# Antibody Fv variants against UPF0235 protein CL505_02735

The target, UPF0235 protein CL505_02735 from Actinomycetota: MPPPEPFRFPVRIRPRARSEHVGGTWGPDGVLLAAVQAPAVDGKANKAVLRALATALEISRRNLRIVGGERSRDKLVEVADPPVDMSERLGQLLSI

The starting Fv: VH: QVQLQQSGPRLVRPSQTLSLTCAISGDSITNDKRIWSWIRQSPSRGLEWLGRTGFIMGWKNDYAVSVKSRITVNPDTSRNQFTLQLNSVTPEDTALYYCARADFFNHAFDIWGQGTLVTVSS VL: QSALTQPASVSGSPGQSITISCTGTSSDFRNLEGVSWYQQHPDKAPKVLLYEDSRRPSGVSSRFSGSKSGNTASLTISGLQAEDQADYHCSSDDKKIAFVFGGGTKLTVL

In silico complex, binder last:
């Protein structure tokens, strides 16, 4: 059987945050917010974001990667082999 | 090479619906790294962003508050194009209308259509 | 009307530097986000000069530079040339509308 299609979602990053937090939305597009303590330089915020997303979504870190916007606060994240309830997990975070 | 080609009527009567089409070549309307927008320009208001569509977790649209009650932007994947519908137009909707592509990440409008001057007149 | 204010016109002489400002005018623009600048010659579509406050696309002269502090962004054109005579527009993200343009600035090269 072919592997399931990867799941992609946008995320807005708030670097240098006082505390780490994944949840809520930015703007009318409903983009997931992720606050991380790391600065938005040299890939530090990217590593922190992927770790925070893996924890919040209960997904293995190895199945998450940034596929767009590596140097931007607006990023596109891809989930390889997404769980069947991927949309529900993301939806719960968006409603925080 | 990416190009945006606009089409649609140039004269619309008050109270009617303004409809324009933007055809995309060299890129896909389902590219989840792009957002597709309509922007208009008039001497009294300058450049005015009207709304957008994008394929990020399915189709998502967003509209300027000033026209939100009257506007629809529709993607058409089979024709690789997107349309503007602006209902109940008045002479104040007379403007030069552009479609434009933006990069989702940096928000820059890097490709613009040729422009369509639409006159709303009785 | 516009949430971003630009001067209506600016002028300069060939070889000089000029600066065009773009200022947020409401509480929704406490800090400008993702500022872009566009050049528009008569009867032409706008062309992006800068994005993300100060980054230049490939093919845009280094004479164009940008900066941002708080609610104000600036476009600086150094070594002014006759072909720089055009309208200049700024843009920024808006939490409520997603995108806003400034009112535009006409640059005259004398």
């Amino acid at each position: 059987m072919p592997p399931p299609e990867p799941f992609r979602f946008p995320v807005r990053i708030r670097p240098r945050a006082r505390s780490e937090h994944v949840g809520g939305t930015w703007g009318p597009d409903g983009v997931l917010l992720a606050a991380v303590q790391a600065p938005a330089v040299d890939g530090k915020a990217n590593k922190a974001v992927l770790r925070a997303l893996a924890t919040a979504l209960e997904i293995s870190r190895r199945n998450l990667r940034i596929v767009g916007g590596e140097r931007s606060r607006d990023k596109l994240v891809e989930v390889a082999d997404p769980p069947v309830d991927m949309s529900e997990r993301l939806g719960q975070l968006l409603s925080i | 090479q990416v190009q945006l080609q606009q089409s649609g009527p140039r004269l619309v009567r008050p109270s009617q619906t303004l409809s324009l089409t933007c055809a995309i070549s060299g890129d896909s309307i389902t590219n989840d790294k792009r957002i597709w927008s309509w922007i208009r320009q008039s001497p009294s208001r300058g450049l005015e962003w009207l709304g957008r569509t994008g394929f990020i977790m399915g189709w998502k649209n967003d509209y300027a508050v000033s026209v939100k009650s009257r506007i629809t932007v529709n993607p058409d994947t089979s024709r690789n194009q997107f349309t503007l519908q602006l209902n109940s137009v008045t002479p104040e909707d007379t403007a030069l209308y552009y479609c434009a592509r933006a990069d989702f990440f940096n928000h820059a409008f890097d490709i613009w259509g040729q422009g369509t001057l639409v006159t709303v007149s009785s | 009307q516009s949430a971003l204010t630009q001067p209506a016109s600016v002028s300069g002489s060939p070889g000089q530097s000029i600066t065009i400002s773009c200022t947020g005018t409401s509480s929704d623009f406490r800090n400008l986000e993702g500022v872009s600048w566009y050049q528009q010659h008569p009867d032409k579509a706008p062309k992006v000069l800068l994005y993300e406050d100060s980054r230049r696309p490939s093919g845009v002269s280094s004479r164009f530079s940008g900066s941002k502090s708080g609610n104000t962004a600036s476009l600086t054109i150094s070594g002014l040339q006759a072909e720089d005579q055009a309208d200049y527009h700024c843009s920024s993200d808006d939490k409520k509308i997603a995108f806003v343009f400034g009112g535009g600035t006409k640059l005259t090269v004398l």

The site lay mostly on target strands and loops. Phe9, Pro10 and helical Leu90 formed one hydrophobic patch, while Gly68, Gly69 and Leu76 offered a second surface for packing. Charges came from target Arg8, Arg12, Arg71 and Arg73, along with Asp29 and Asp74. The antibody's heavy chain supplied most of the starting contacts.

All structures and effects were computed, and none was measured experimentally. Numbering is sequential along each chain, and each variant was compared with the baseline, the best design up to that point.

## Heavy Asp32Trp

Introducing heavy Asp32Trp decreased predicted affinity. The CDR-H1 aspartate had formed a salt bridge with target Arg8, which a neutral indole cannot replace. The variant could not be placed reliably on the target, so blaming the lost charge is an inference.

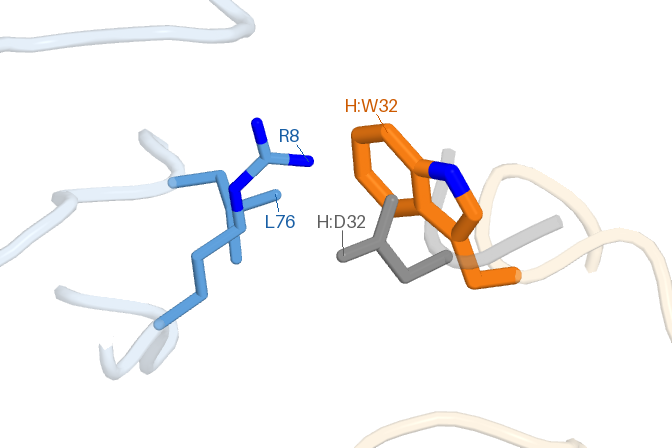
Heavy Asp32Trp, with the old side chain in gray, the new one in orange, and target Arg8 and Leu76 in blue. Dashes in these pictures mark polar contacts in a single prediction; a bond that most other predictions lack is treated as absent in the text.

## Heavy Met57Asp

Heavy Met57Asp was expected to lower affinity. The CDR-H2 methionine had rested against target Phe9, Pro10 and Leu90, and the variant gave no dependable model. A short carboxylate probably suited this greasy patch poorly, since burying it means stripping away its water.

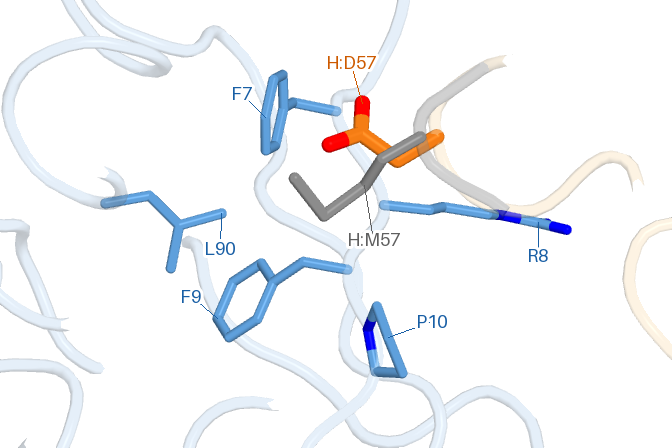
Heavy Met57Asp superposed on the earlier pose, with target Phe7, Arg8, Phe9, Pro10 and Leu90.

## Light Gly34Asn

After light Gly34Asn, the Fv was predicted to hold the target more tightly, and this became the baseline. Neither residue at this CDR-L1 position made a persistent target contact, and light Glu33 lost its salt bridge to target Arg12. The contacts did not explain the gain.

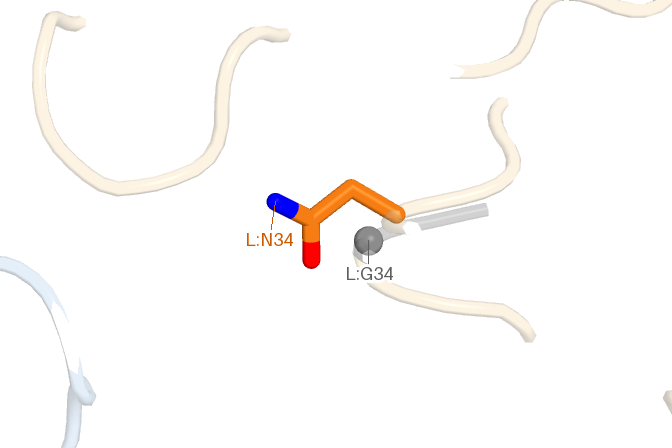
Light Gly34Asn, with no target residue near enough to draw.

## Heavy Lys60Thr

Following heavy Lys60Thr, the Fv was predicted to bind less tightly. The CDR-H2 lysine had only grazed target Asp29, and the variant's placement was uncertain. The positive charge may have helped near that acidic loop even without close contact.

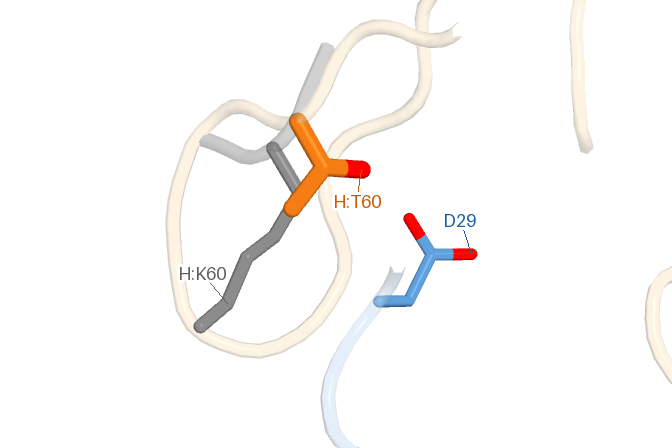
Heavy Lys60Thr beside target Asp29.

## Heavy Asp32Glu

There was reason to expect much weaker binding with heavy Asp32Glu. The aspartate had paired with target Arg8, whereas glutamate yielded no trustworthy complex. Because the charge was conserved, the extra methylene was the likely problem.

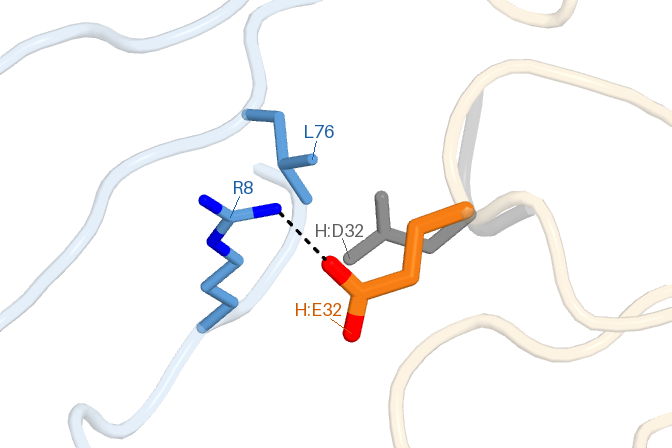
Heavy Asp32Glu with target Arg8 and Leu76.

## Heavy His107Asn

Introducing heavy His107Asn sharply decreased computed affinity. This CDR-H3 histidine, hydrogen-bonded to target Asp74 at the start, only brushed it in the baseline. The variant had no reliable pose, and so light a contact did not account for the size of the loss.

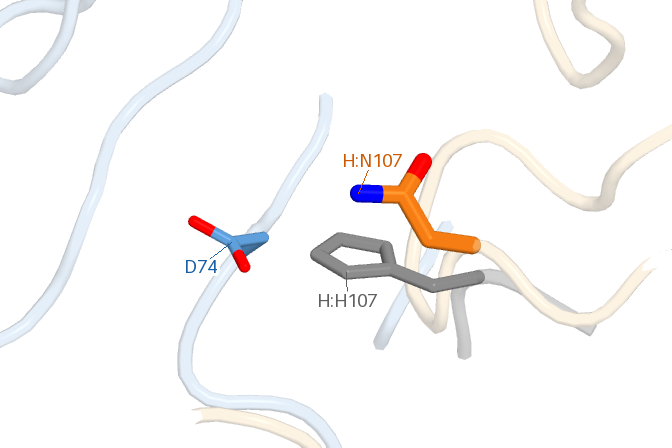
Heavy His107Asn beside target Asp74.

## Light Lys95Glu

Light Lys95Glu was expected to lower affinity. In CDR-L3, lysine had skimmed target Pro28, and glutamate made similarly faint contacts with target Trp26, Gly27 and Pro28. Light Glu33 regained its bridge to target Arg12, but adding negative charge near the loop carrying target Asp29 may have outweighed that.

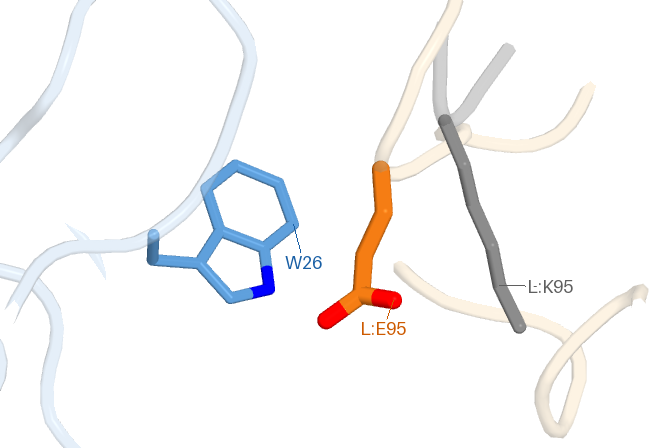
Light Lys95Glu near target Trp26.

## Heavy Phe105His

After heavy Phe105His, the modelled hold on the target was far looser. The CDR-H3 phenylalanine had lain against target Gly68, Gly69, Asp74, Lys75 and Leu76, where the glycines leave backbone accessible to a flat ring. Smaller, more polar histidine probably covered that surface badly, though no convincing pose emerged.

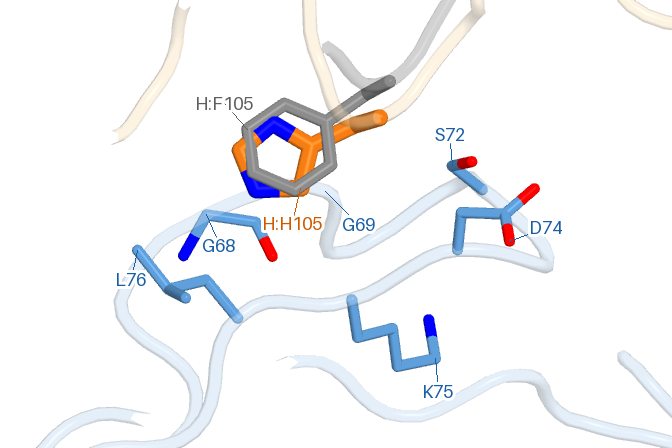
Heavy Phe105His among target Gly68, Gly69, Ser72, Asp74, Lys75 and Leu76.

## Heavy His107Leu

Following heavy His107Leu, the Fv was predicted to bind much less tightly. Histidine's glancing contact with target Asp74 again gave way to an uncertain complex. With both a polar and a hydrophobic replacement faring badly, the imidazole may have mattered for shaping CDR-H3.

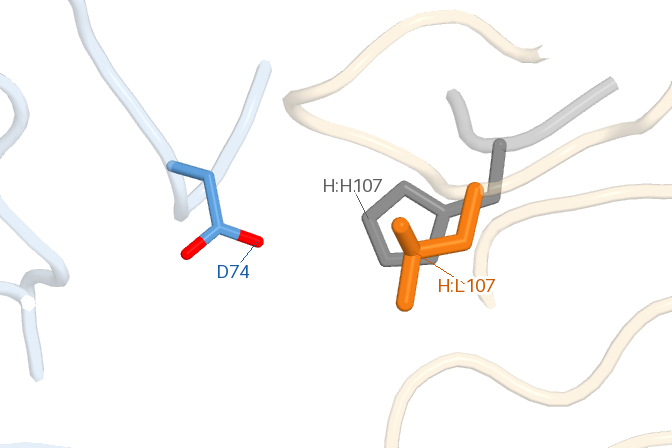
Heavy His107Leu beside target Asp74.

## Heavy Gly54Leu

There was reason to expect much stronger binding with heavy Gly54Leu, which was carried forward. The CDR-H2 glycine had made no lasting target contact, and leucine only just reached target Asp29. However, heavy Lys60 now packed against that aspartate, and light Glu33 recovered its bridge to target Arg12. Leucine plausibly acted indirectly, by steadying its own loop.

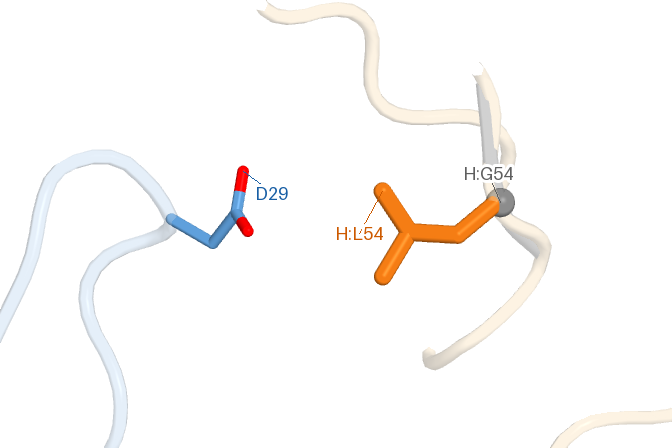
Heavy Gly54Leu near target Asp29.

## Heavy Asp32Gln

Introducing heavy Asp32Gln decreased predicted affinity. The salt bridge to target Arg8 became a hydrogen bond, and heavy Lys33 lost its packing against target Leu76. A neutral amide appeared to be only a partial substitute for the carboxylate.

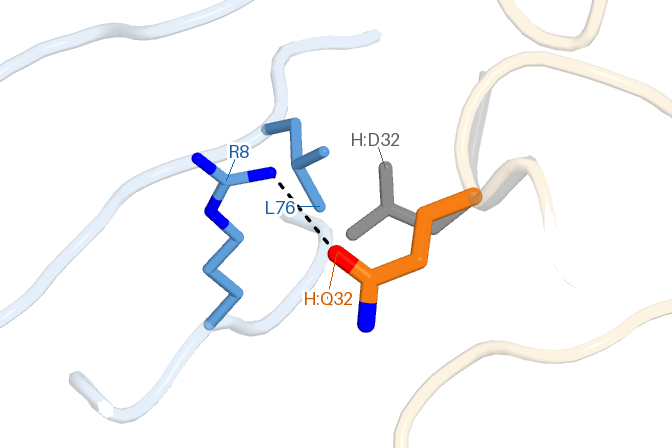
Heavy Asp32Gln with target Arg8 and Leu76.

## Light Asn34Ser

Light Asn34Ser was expected to leave affinity roughly intact, and the baseline kept asparagine. By then asparagine lightly touched target Asp74, whereas serine made no consistent contact. That touch apparently contributed little.

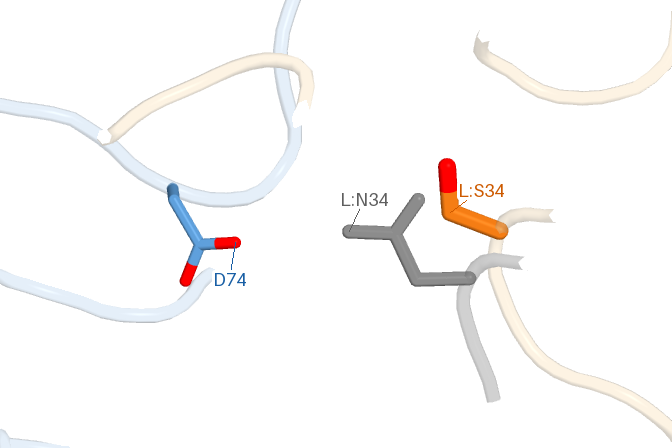
Light Asn34Ser near target Asp74.

## Light Glu33Tyr

After light Glu33Tyr, the Fv was predicted to hold on far more loosely. The CDR-L1 glutamate had bridged to target Arg12, while tyrosine merely grazed target Arg12 and Arg73. Heavy Met57 also came away from target Pro10. These arginines probably favored an acidic partner.

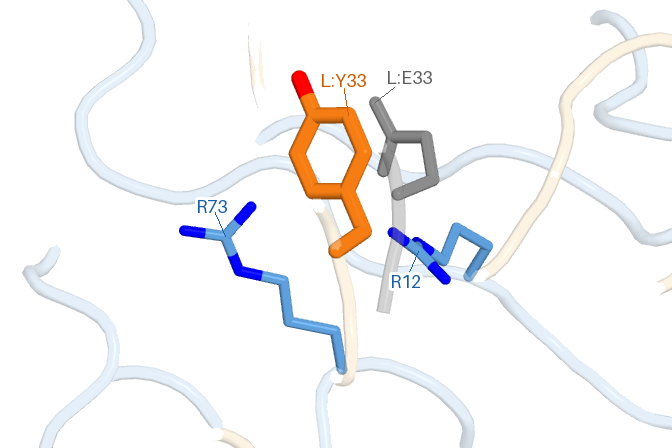
Light Glu33Tyr with target Arg12 and Arg73.

## Light Arg55Phe

Following light Arg55Phe, predicted binding was about as tight as before, and the mutation was not kept. The CDR-L2 arginine had made marginal contact with target Arg71, and phenylalanine found no regular partner. Any repulsion between the arginines seemed to cost little.

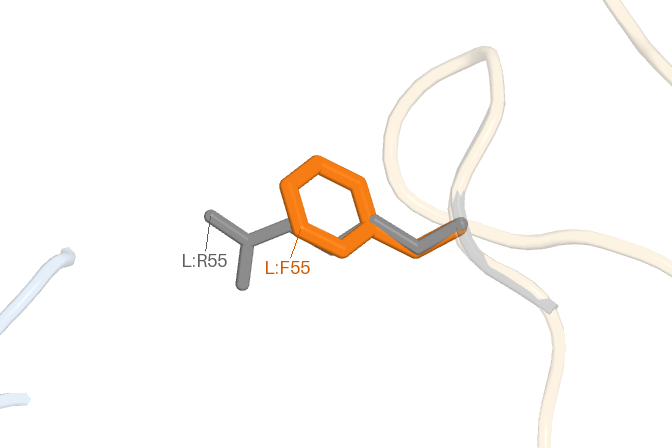
Light Arg55Phe, with the old binder superposed on the new pose and no target residue near enough to draw.

## Heavy Met57Trp

There was reason to expect far weaker binding with heavy Met57Trp. Tryptophan retained target Leu90 but exchanged target Phe9 and Pro10 for Phe7, Ser87 and Leu94. The rigid indole probably could not fit where flexible methionine had, and its new contacts apparently did not compensate.

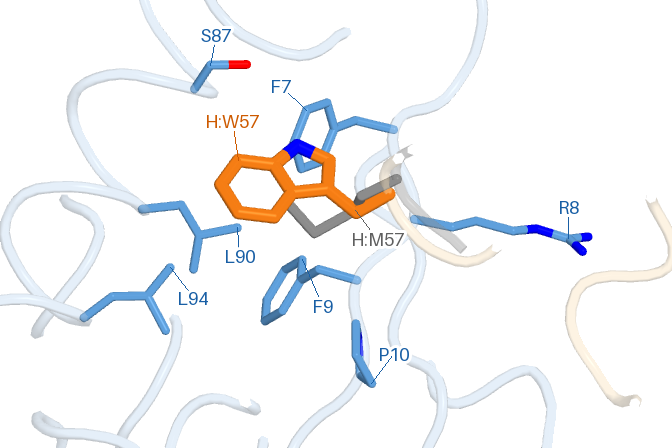
Heavy Met57Trp among target Phe7, Arg8, Phe9, Pro10, Ser87, Leu90 and Leu94.

## Heavy Asp32Trp in a later background

Introducing heavy Asp32Trp into this baseline greatly decreased predicted affinity. Tryptophan kept aspartate's contact with target Leu76 and added Gly68, but lost the bridge to target Arg8. The pose shifted, bringing heavy Met57 against that arginine. Heavy Lys33 lost its hydrogen bond to the target Val67 backbone, and both it and heavy Phe105 left target Leu76. The bulky ring seemed to displace its neighbors.

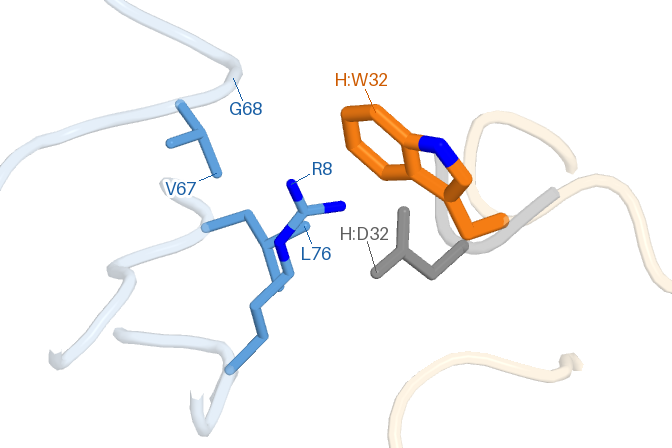
Heavy Asp32Trp with target Arg8, Val67, Gly68 and Leu76.

## Heavy Phe104Tyr

Heavy Phe104Tyr was expected to raise affinity and joined the baseline. Both rings at this CDR-H3 position sat against target Pro10, while heavy Lys33 lost its packing with target Leu76. The hydroxyl had no evident target partner, leaving the gain unexplained.

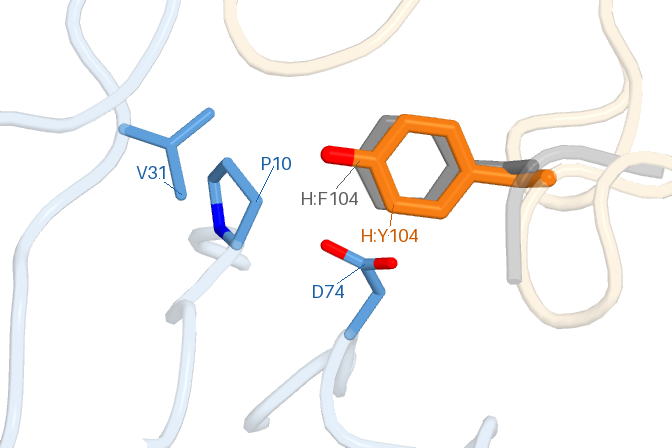
Heavy Phe104Tyr with target Pro10, Val31 and Asp74.

## Heavy Arg52Phe

After heavy Arg52Phe, the modelled grip was looser than the baseline's. The CDR-H2 arginine had formed a salt bridge with target Asp29, and phenylalanine made no sustained contact. Heavy Asp62, in the framework, no longer sat near that like charge, but any relief apparently fell short of replacing the bridge.

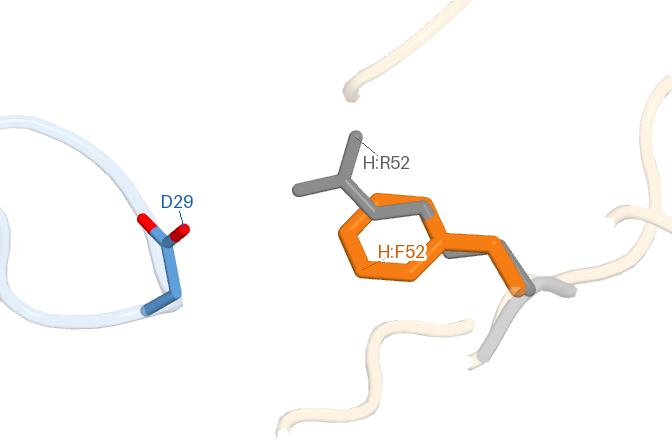
Heavy Arg52Phe beside target Asp29.

## Light Gly34Asn + heavy Gly54Leu + heavy Phe104Tyr

The best design combined these three mutations. Its interface was modelled with confidence, and its predicted binding was far stronger than that of the starting Fv.

The final sequence: VH: QVQLQQSGPRLVRPSQTLSLTCAISGDSITNDKRIWSWIRQSPSRGLEWLGRTLFIMGWKNDYAVSVKSRITVNPDTSRNQFTLQLNSVTPEDTALYYCARADYFNHAFDIWGQGTLVTVSS VL: QSALTQPASVSGSPGQSITISCTGTSSDFRNLENVSWYQQHPDKAPKVLLYEDSRRPSGVSSRFSGSKSGNTASLTISGLQAEDQADYHCSSDDKKIAFVFGGGTKLTVL

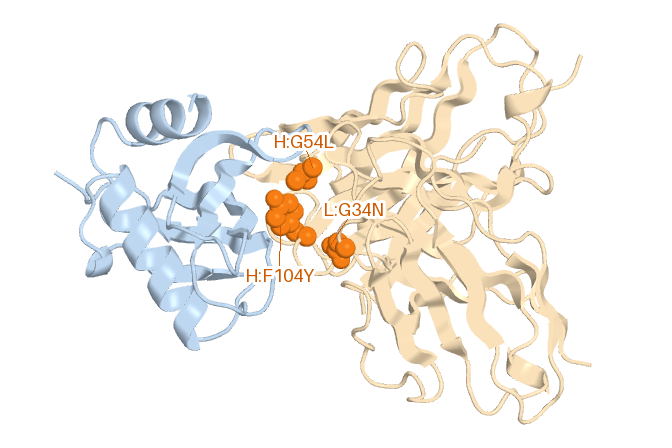
The whole final complex, with the target in pale blue, the binder in pale orange and side chains differing from the start as orange spheres.

## What the predictions favored

The predictions favored complementary charges at several points: heavy Asp32 against target Arg8, heavy Arg52 and Lys60 by target Asp29, and light Glu33 against target Arg12 and Arg73. At heavy position 32, length seemed to matter as well as charge.

Packing was best served by flexible, hydrophobic heavy Met57 on target Phe9, Pro10 and Leu90, and by nonpolar, aromatic heavy Phe105 across the target's Gly68, Gly69 and Leu76 surface. Tyrosine was preferred at heavy position 104 over target Pro10, as was histidine at heavy 107, which hydrogen-bonded to target Asp74 in the final model. Leucine at heavy 54 and a small polar residue at light 34 were favored over glycine despite little direct contact.

The predictions argued against removing the paired charges, enlarging heavy Asp32, replacing heavy His107, making either packing anchor more polar, or putting tryptophan in place of heavy Met57.